# Replacements in a nanobody modelled against a DUF6471 domain-containing protein

Target, a DUF6471 domain-containing protein from Alphaproteobacteria: MAAQRGIANGISNEYDGVRNDDEGAVKSDDKWVNMAKGILRAEMTRRGITYEQLAAKLAEMGVADTAVNIRNKVARGGFSAAFMLQCLVAVGCQTVRLDDR

Starting nanobody (numbered sequentially along the chain): QVQLQESGGGLVQAGGSLRLSCAASGHTSSIVAMGWFRQAPGKEREFVGAIVWSSGYTSYADSVKDRFTISRDNAKNTVYLEMNNLKPEDTAVYYCAAIAGSGGLLSDESVYNYWGQGTQVTVSS

The predicted pose of the binder on its target:
């Protein structure tokens, strides 16, 4: 009973067994993905900027996107560094501290 | 899934004006922006200007921003490029292009996923 459980379930369940995919990439993304989207959301919240307003500000910088697409990109967190910089500039953020404050 | 058709190209004297049209059809609800690019013989295709679909915001290359105007007719899903005070160096094939689905930098050719076939503009001296 015990031996078969340990081996037969090695694929799965017990652990976070959660992933059938490669493990390393997922774990790295979780920490850095959360930090990146947290920074964007915090700057928007501090300034009271909605996704509709962010889309309009991006357009004034020559960047086309929709509020829906922006919200989805931010929620997923897998956006490009260029997208993050565009958004930060658009909301008026001139500096970002990466250390824990 | 979006089709683009340019029209309005032709021969014009220097100092003259010309208006290009680009009619979009198909899955037009996905359009985020529409733009104009041009390619002169022997040169790389370059950004001319673009309009953001939802806001109407327009952006132009520095070389044309005081002479060219982009507008949109919402009822016809059509974008116009009004070109004034034309110069011989404006001679090129003009392409209409659209960003659909995902967005991006208006001047970045690589973010435009739909293209028209182009229309020739020739400015004689």
């Amino acid at each position: 009973m015990a031996a078969q459980r340990g081996i037969a379930n090695g694929i799965s369940n017990e652990y976070d067994g959660v992933r059938n995919d490669d493990e390393g990439a997922v774990k790295s993304d979780d920490k850095w993905v959360n930090m990146a989207k947290g920074i964007l959301r915090a700057e928007m919240t501090r300034r009271g900027i909605t996704y509709e307003q962010l889309a309009a500000k991006l357009a004034e910088m020559g960047v086309a996107d929709t509020a829906v697409n922006i919200r989805n990109k931010v929620a997923r967190g897998g956006f490009s560094a260029a997208f993050m910089l565009q958004c930060l500039v658009a909301v008026g953020c001139q500096t970002v501290r990466l250390d824990d404050r | 899934q979006v089709q683009l058709q340019e029209s309005g190209g032709g021969l014009v004297q220097a100092g003259g004006s010309l208006r290009l049209s680009c009619a979009a059809s198909g899955h037009t609800s996905s359009i985020v922006a529409m733009g104009w690019f041009r390619q002169a013989p022997g040169k790389e295709r370059e950004f001319v200007g673009a309009i953001v679909w939802s806001s109407g915001y327009t952006s132009y290359a520095d070389s044309v921003k005081d002479r060219f105007t982009i507008s949109r007719d919402n009822a016809k899903n059509t974008v116009y490029l009004e070109m004034n005070n034309l110069k011989p160096e404006d001679t090129a094939v003009y392409y209409c292009a659209a960003i659909a689905g995902s967005g991006g930098l208006l001047s970045d050719e690589s973010v435009y996923n739909y293209w028209g076939q182009g229309t020739q503009v020739t400015v004689s001296s």

The effect of each change was inferred by computation, so all structures and outcomes are predictions, not measurements.

## p.Val52Ile and p.Val111Leu

The candidate carrying p.Val52Ile and p.Val111Leu had weaker predicted affinity than the parent sequence, the best design so far. Binder Val52 in CDR2 had rested against target Ala59 and Ala64, while Val111 in CDR3 had no steady partner. The extra carbon at position 52 may have crowded that fit, but no reliable pose emerged to show it.

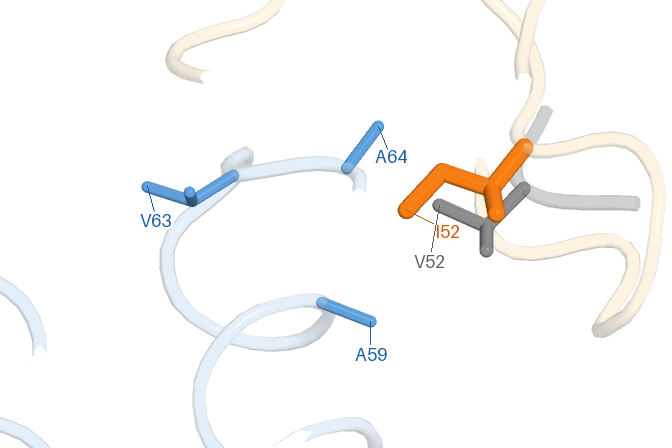
The p.Val52Ile replacement near target Ala59, Val63 and Ala64, with the old side chain gray, the new one orange and target residues blue. In every panel, a dashed line is a polar contact in that particular model; only those that persist from model to model count as bonds in the text.

## p.Gly104Leu and p.Leu105Phe

The pairing of p.Gly104Leu and p.Leu105Phe looked like a large step backward in the prediction. In CDR3, Gly104 had formed a backbone hydrogen bond with target Ala64, and Leu105 had grazed target Met61, Gly62 and Val63. The candidate could not be placed confidently, perhaps because larger side chains disturbed this closely approaching loop.

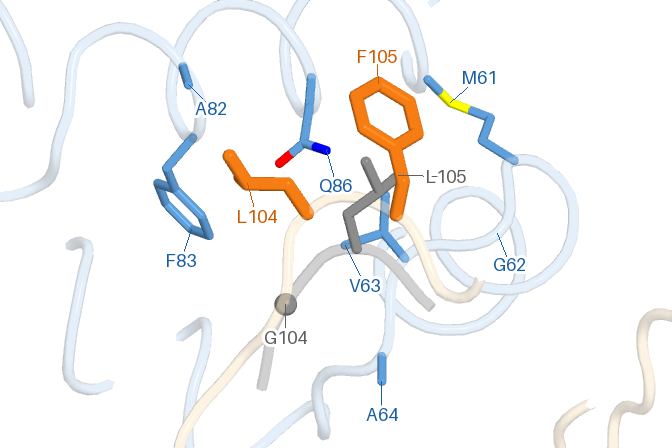
The p.Gly104Leu and p.Leu105Phe replacements near target Met61 through Ala64.

## p.Tyr57Arg and p.Gly103Tyr

Together, p.Tyr57Arg and p.Gly103Tyr were expected to make a far looser binder than the parent sequence. Tyr57 in CDR2 had lain against target Ala59 and Glu60, hydrogen bonding to the latter's backbone. Gly103 in CDR3 had skimmed target Ala64, Asp65, Asn69 and Lys73, possibly leaving little room for a ring. The new pose was uncertain.

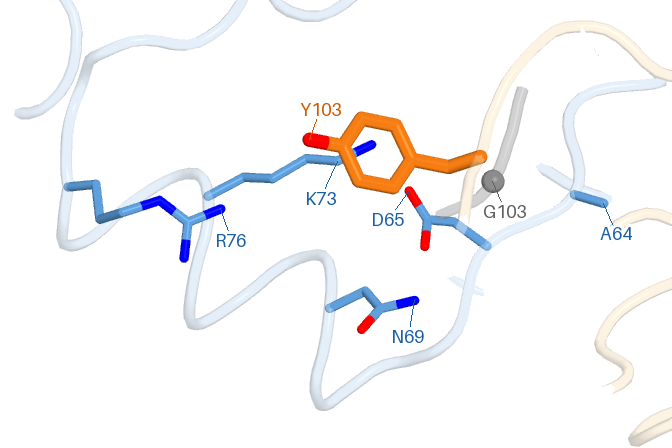
The p.Gly103Tyr variant laid onto the parent's pose, near target Ala64, Asp65, Asn69 and Lys73.

## p.Tyr57Asp and p.Gly104Ala

When p.Tyr57Asp and p.Gly104Ala were modelled, the complex was greatly destabilized. No dependable pose remained. Aspartate traded the binder's aromatic contact for a negative charge that target Glu60 might repel, while alanine may have restricted the backbone that bonded to target Ala64.

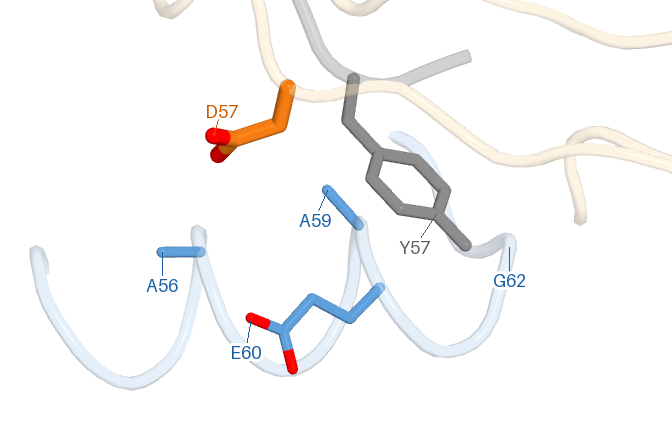
The p.Tyr57Asp replacement near target Ala56, Ala59 and Glu60.

## p.Tyr57Arg and p.Gly103His

The candidate with p.Tyr57Arg and p.Gly103His was predicted to bind far less favorably than the parent sequence. Its placement was again unreliable. Histidine, like tyrosine, put a ring where binder Gly103 had approached the target, but both candidates also carried Arg57, so the ring could not be singled out.

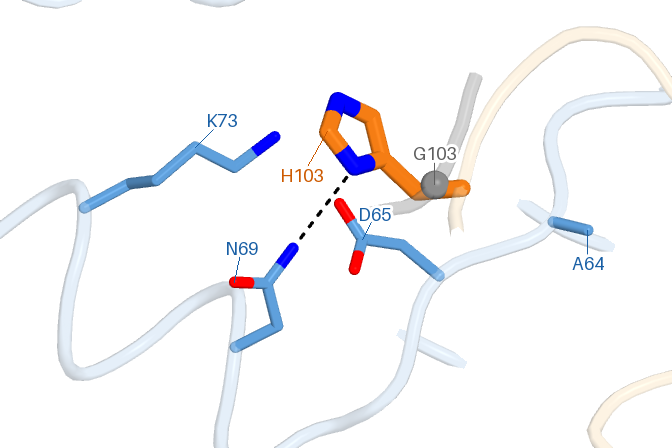
The p.Gly103His replacement near target Ala64, Asp65, Asn69 and Lys73.

## p.Tyr57Ile and p.Val111Thr

The binder bearing p.Tyr57Ile and p.Val111Thr was predicted to hold the target better, and became the parent sequence. Ile57 gave up tyrosine's hydrogen bond but kept contact with target Ala59 and Glu60 and added Ala56. A branched hydrocarbon plausibly suited this alanine-rich helix face. Thr111, like valine, made no lasting contact, although an indirect contribution remained possible.

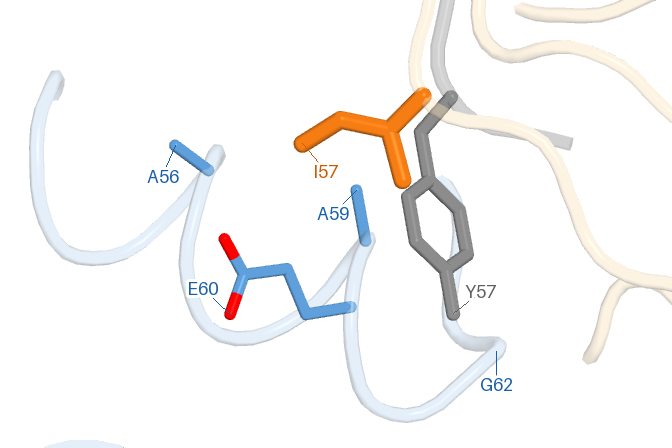
The p.Tyr57Ile replacement near target Ala56, Ala59 and Glu60.

## p.Ala100Ser and p.Leu106Met

Introducing p.Ala100Ser and p.Leu106Met improved predicted affinity, and both CDR3 replacements were carried forward. Like leucine, Met106 lay against target Gly62 and Ala64 and shared a backbone hydrogen bond with Gly62. Binder position 100 had no steady partner before or after. The unchanged contacts did not explain the gain.

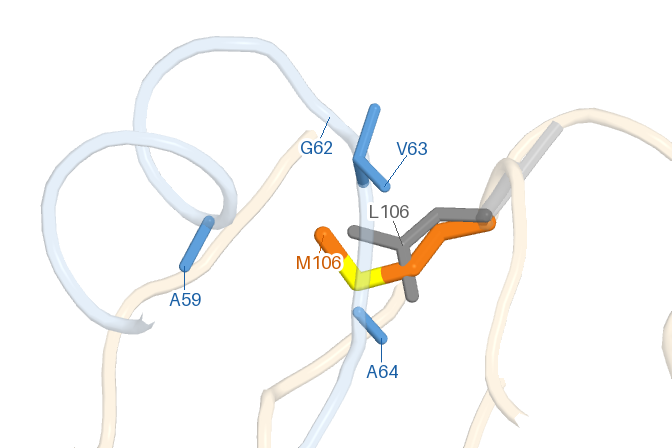
The p.Leu106Met replacement near target Gly62, Val63 and Ala64.

## p.Ser55Asn and p.Ser59His

The candidate with p.Ser55Asn and p.Ser59His looked like an improvement in the model and became the parent sequence. In CDR2, Asn55 brushed target Ala55, Ala56 and Ala59, where serine had made no steady contact. His59 settled against target Gly62, which serine had only grazed; glycine's exposed backbone can accommodate a flat ring. Binder Met106 also gained contact with target Ala59. Broader coverage probably helped, though neither replacement was tested alone.

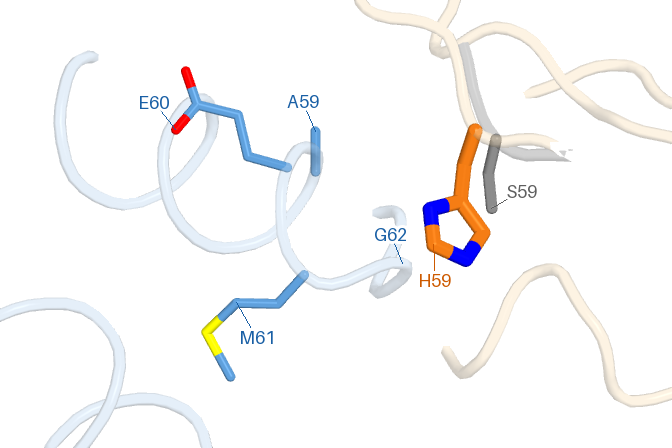
The p.Ser59His replacement near target Ala59 through Gly62.

## p.Ile57Arg and p.Gly104Leu

Combining p.Ile57Arg with p.Gly104Leu was predicted to loosen binding greatly. Arg57 kept contact with target Ala56 and Ala59 and formed a salt bridge with Glu60, while Leu104 retained the backbone bond to target Ala64. Binder residues 59, 102 and 103 gained contacts too. However, binder Gly101 lost its hydrogen bond to target Asn69, Val32 left target Thr66, and Val52 left target Ala64. The new interactions apparently could not offset this rearrangement.

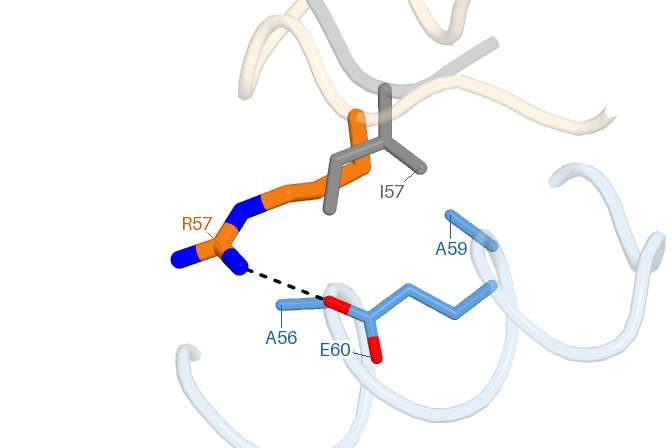
The p.Ile57Arg replacement near target Ala56, Ala59 and Glu60.

## p.Ala33Ser and p.Gly104Glu

Modelling p.Ala33Ser with p.Gly104Glu gave a much less stable complex. Ser33 in CDR1 only skimmed target Ala64, as alanine had, and Glu104 kept its backbone bond to that residue. Binder Ser102 gained contact with target Asn69 and hydrogen bonds to Asp65 and Lys73, but Gly101 again lost its bond to Asn69. A side chain at position 104 seemed to push CDR3 into a less favorable arrangement.

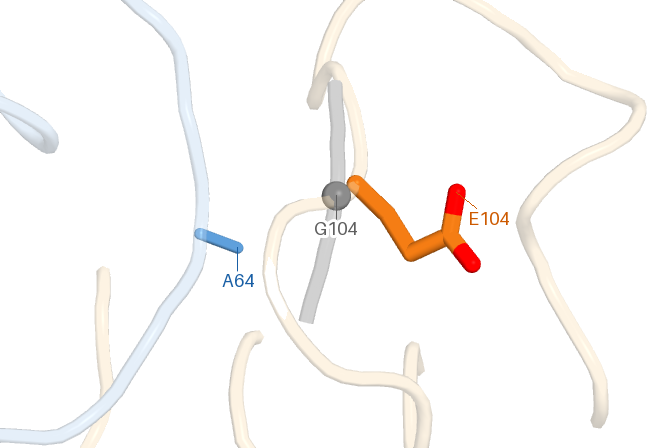
The p.Gly104Glu replacement beside target Ala64.

## p.His59Ser and p.Met106Ile

The p.His59Ser and p.Met106Ile candidate was computed to bind less favorably than the parent sequence. Binder Ser59 made only glancing contact with target Gly62, where histidine had packed. Ile106 preserved the backbone bond to target Gly62 and the contacts with Gly62 and Ala64, but lost methionine's contacts with target Ala59 and Val63. Both shorter side chains covered less surface, a likely reason for the decline.

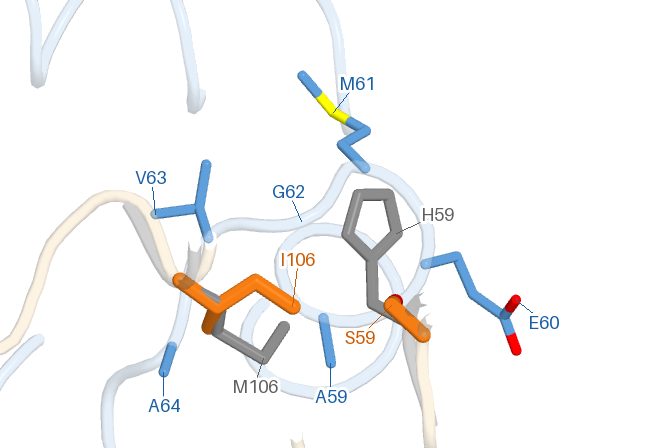
The p.Met106Ile and p.His59Ser replacements near target Ala59 through Ala64.

## p.Asn55Val and p.Gly104Glu

The binder bearing p.Asn55Val and p.Gly104Glu was expected to hold the target less well than the parent sequence. Val55 turned asparagine's light touch into packing against target Ala56. Yet the earlier Glu104 pattern returned: binder Ser102 gained the same interactions, and Gly101 lost its bond to target Asn69. The decline was milder than with Ser33, but whether Val55 helped or Ser33 hurt was unresolved.

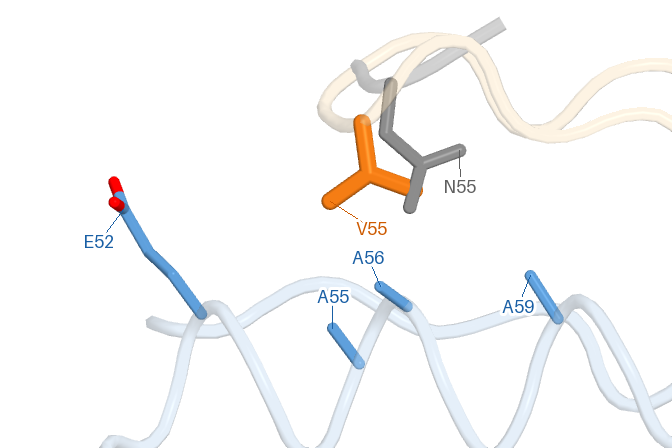
The p.Asn55Val replacement near target Ala55, Ala56 and Ala59.

## p.Val52Ile and p.Ile57Met

The replacements p.Val52Ile and p.Ile57Met weakened predicted affinity. Ile52 met the same target residues as valine, Ala59 and Ala64, so its added bulk brought no new partner. Met57 kept target Ala56 and Ala59 but lost Glu60, suggesting that a flexible, unbranched chain fitted the helix less well.

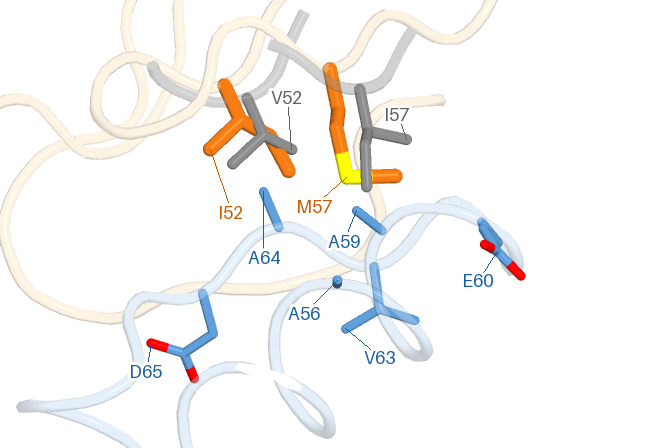
The p.Ile57Met and p.Val52Ile replacements near target Ala56, Ala59, Glu60 and Ala64.

## p.Gly104Arg and p.Leu105Pro

The candidate with p.Gly104Arg and p.Leu105Pro looked like a major setback in the prediction. Arg104 retained the backbone bond to target Ala64, while Pro105 lost leucine's faint contact with target Gln86. Binder Ser102 and Gly103 gained interactions around target Ala64 and Asp65, but Gly101 lost target Asn69 and Val52 lost target Ala64. Removing a flexible glycine and adding a rigid proline probably reshaped the loop.

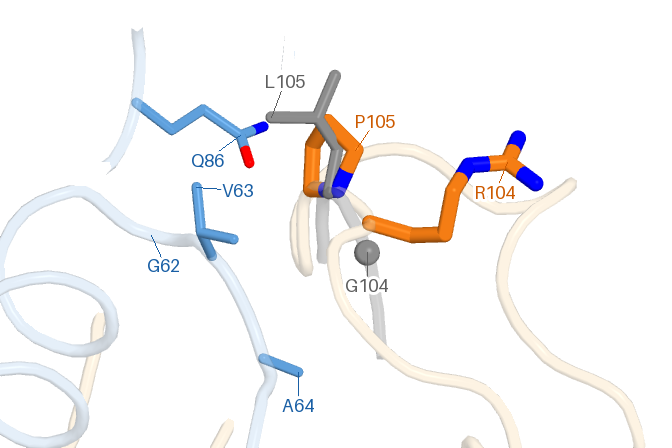
The p.Gly104Arg and p.Leu105Pro replacements near target Gly62, Val63, Ala64 and Gln86.

## p.His59Ser and p.Met106Gly

Together, p.His59Ser and p.Met106Gly were expected to make a far looser binder. No trustworthy pose was found. Glycine removed the side chain that had spanned target Ala59 and Gly62 through Ala64. The earlier Ser59 candidate with Ile106 had suffered less, which pointed to a need for nonpolar bulk at binder position 106.

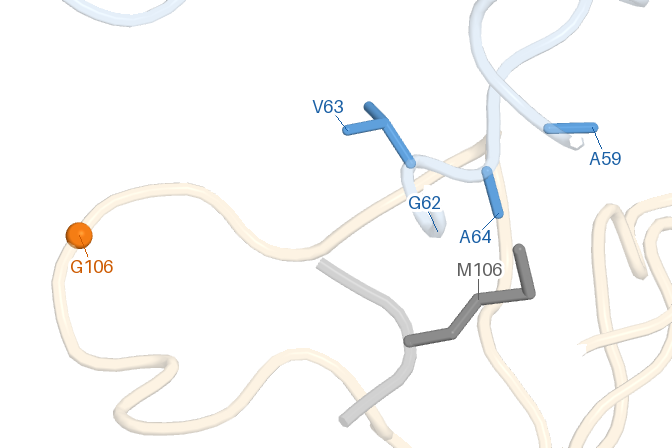
The p.Met106Gly variant laid onto the parent's pose, near target Ala59, Gly62, Val63 and Ala64.

## p.Val32Ile and p.Ser102Lys

When p.Val32Ile and p.Ser102Lys were modelled, the stability of the complex was about the same. Ile32 in CDR1 covered target Ala64, Asp65 and Thr66, as valine had. Lys102 lost serine's faint contact with target Asn69 and found no steady substitute. The parent sequence was retained.

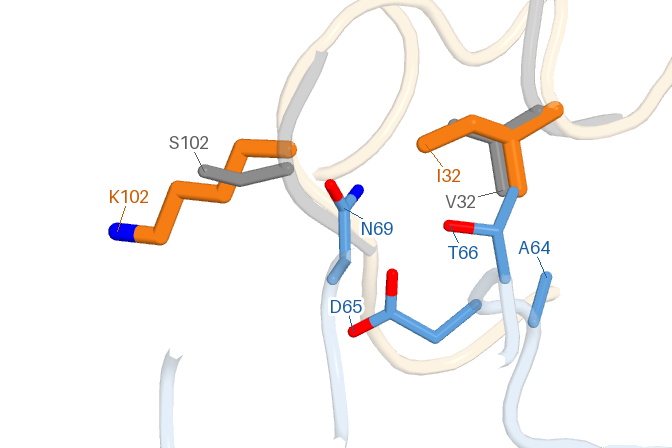
The p.Val32Ile and p.Ser102Lys replacements near target Ala64, Asp65, Thr66 and Asn69.

## What the predictions favored

The best design carried p.Ser55Asn, p.Tyr57Ile, p.Ser59His, p.Ala100Ser, p.Leu106Met and p.Val111Thr. It was predicted to bind far better than the starting nanobody, with a confidently modelled interface.

Final sequence: QVQLQESGGGLVQAGGSLRLSCAASGHTSSIVAMGWFRQAPGKEREFVGAIVWSNGITHYADSVKDRFTISRDNAKNTVYLEMNNLKPEDTAVYYCAAISGSGGLMSDESTYNYWGQGTQVTVSS

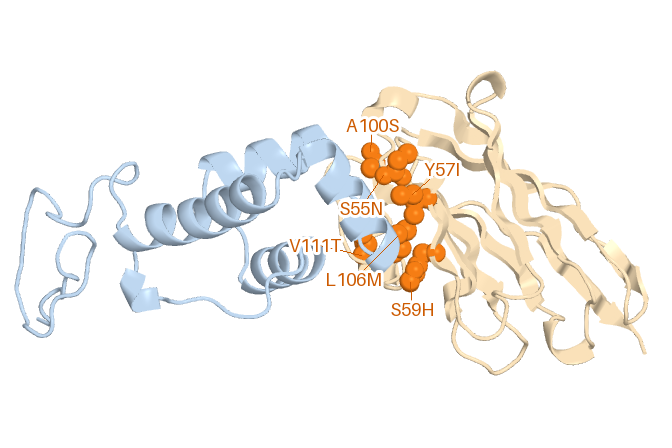
The final complex, with the target pale blue, the binder pale orange and side chains that differ from the start as orange spheres.

The predictions favored close, largely nonpolar coverage of the target's helix at Ala56, Ala59 and Glu60 and its loop from Gly62 to Thr66. On the binder, this meant valine or isoleucine at 32, compact valine at 52, branched isoleucine at 57, a histidine ring at 59 and a long methionine at 106. Three backbone hydrogen bonds accompanied that packing: binder Gly101 to target Asn69, Gly104 to target Ala64, and Met106 to target Gly62.

The predictions argued against stripping the side chain from binder position 106, placing a charge at 57, or replacing Gly103 or Gly104, although these changes were only tested alongside others. Every confidently placed candidate lacking Gly104 also lost the Gly101 bond. New salt bridges and hydrogen bonds did not rescue candidates in which CDR3 had lost its original fit.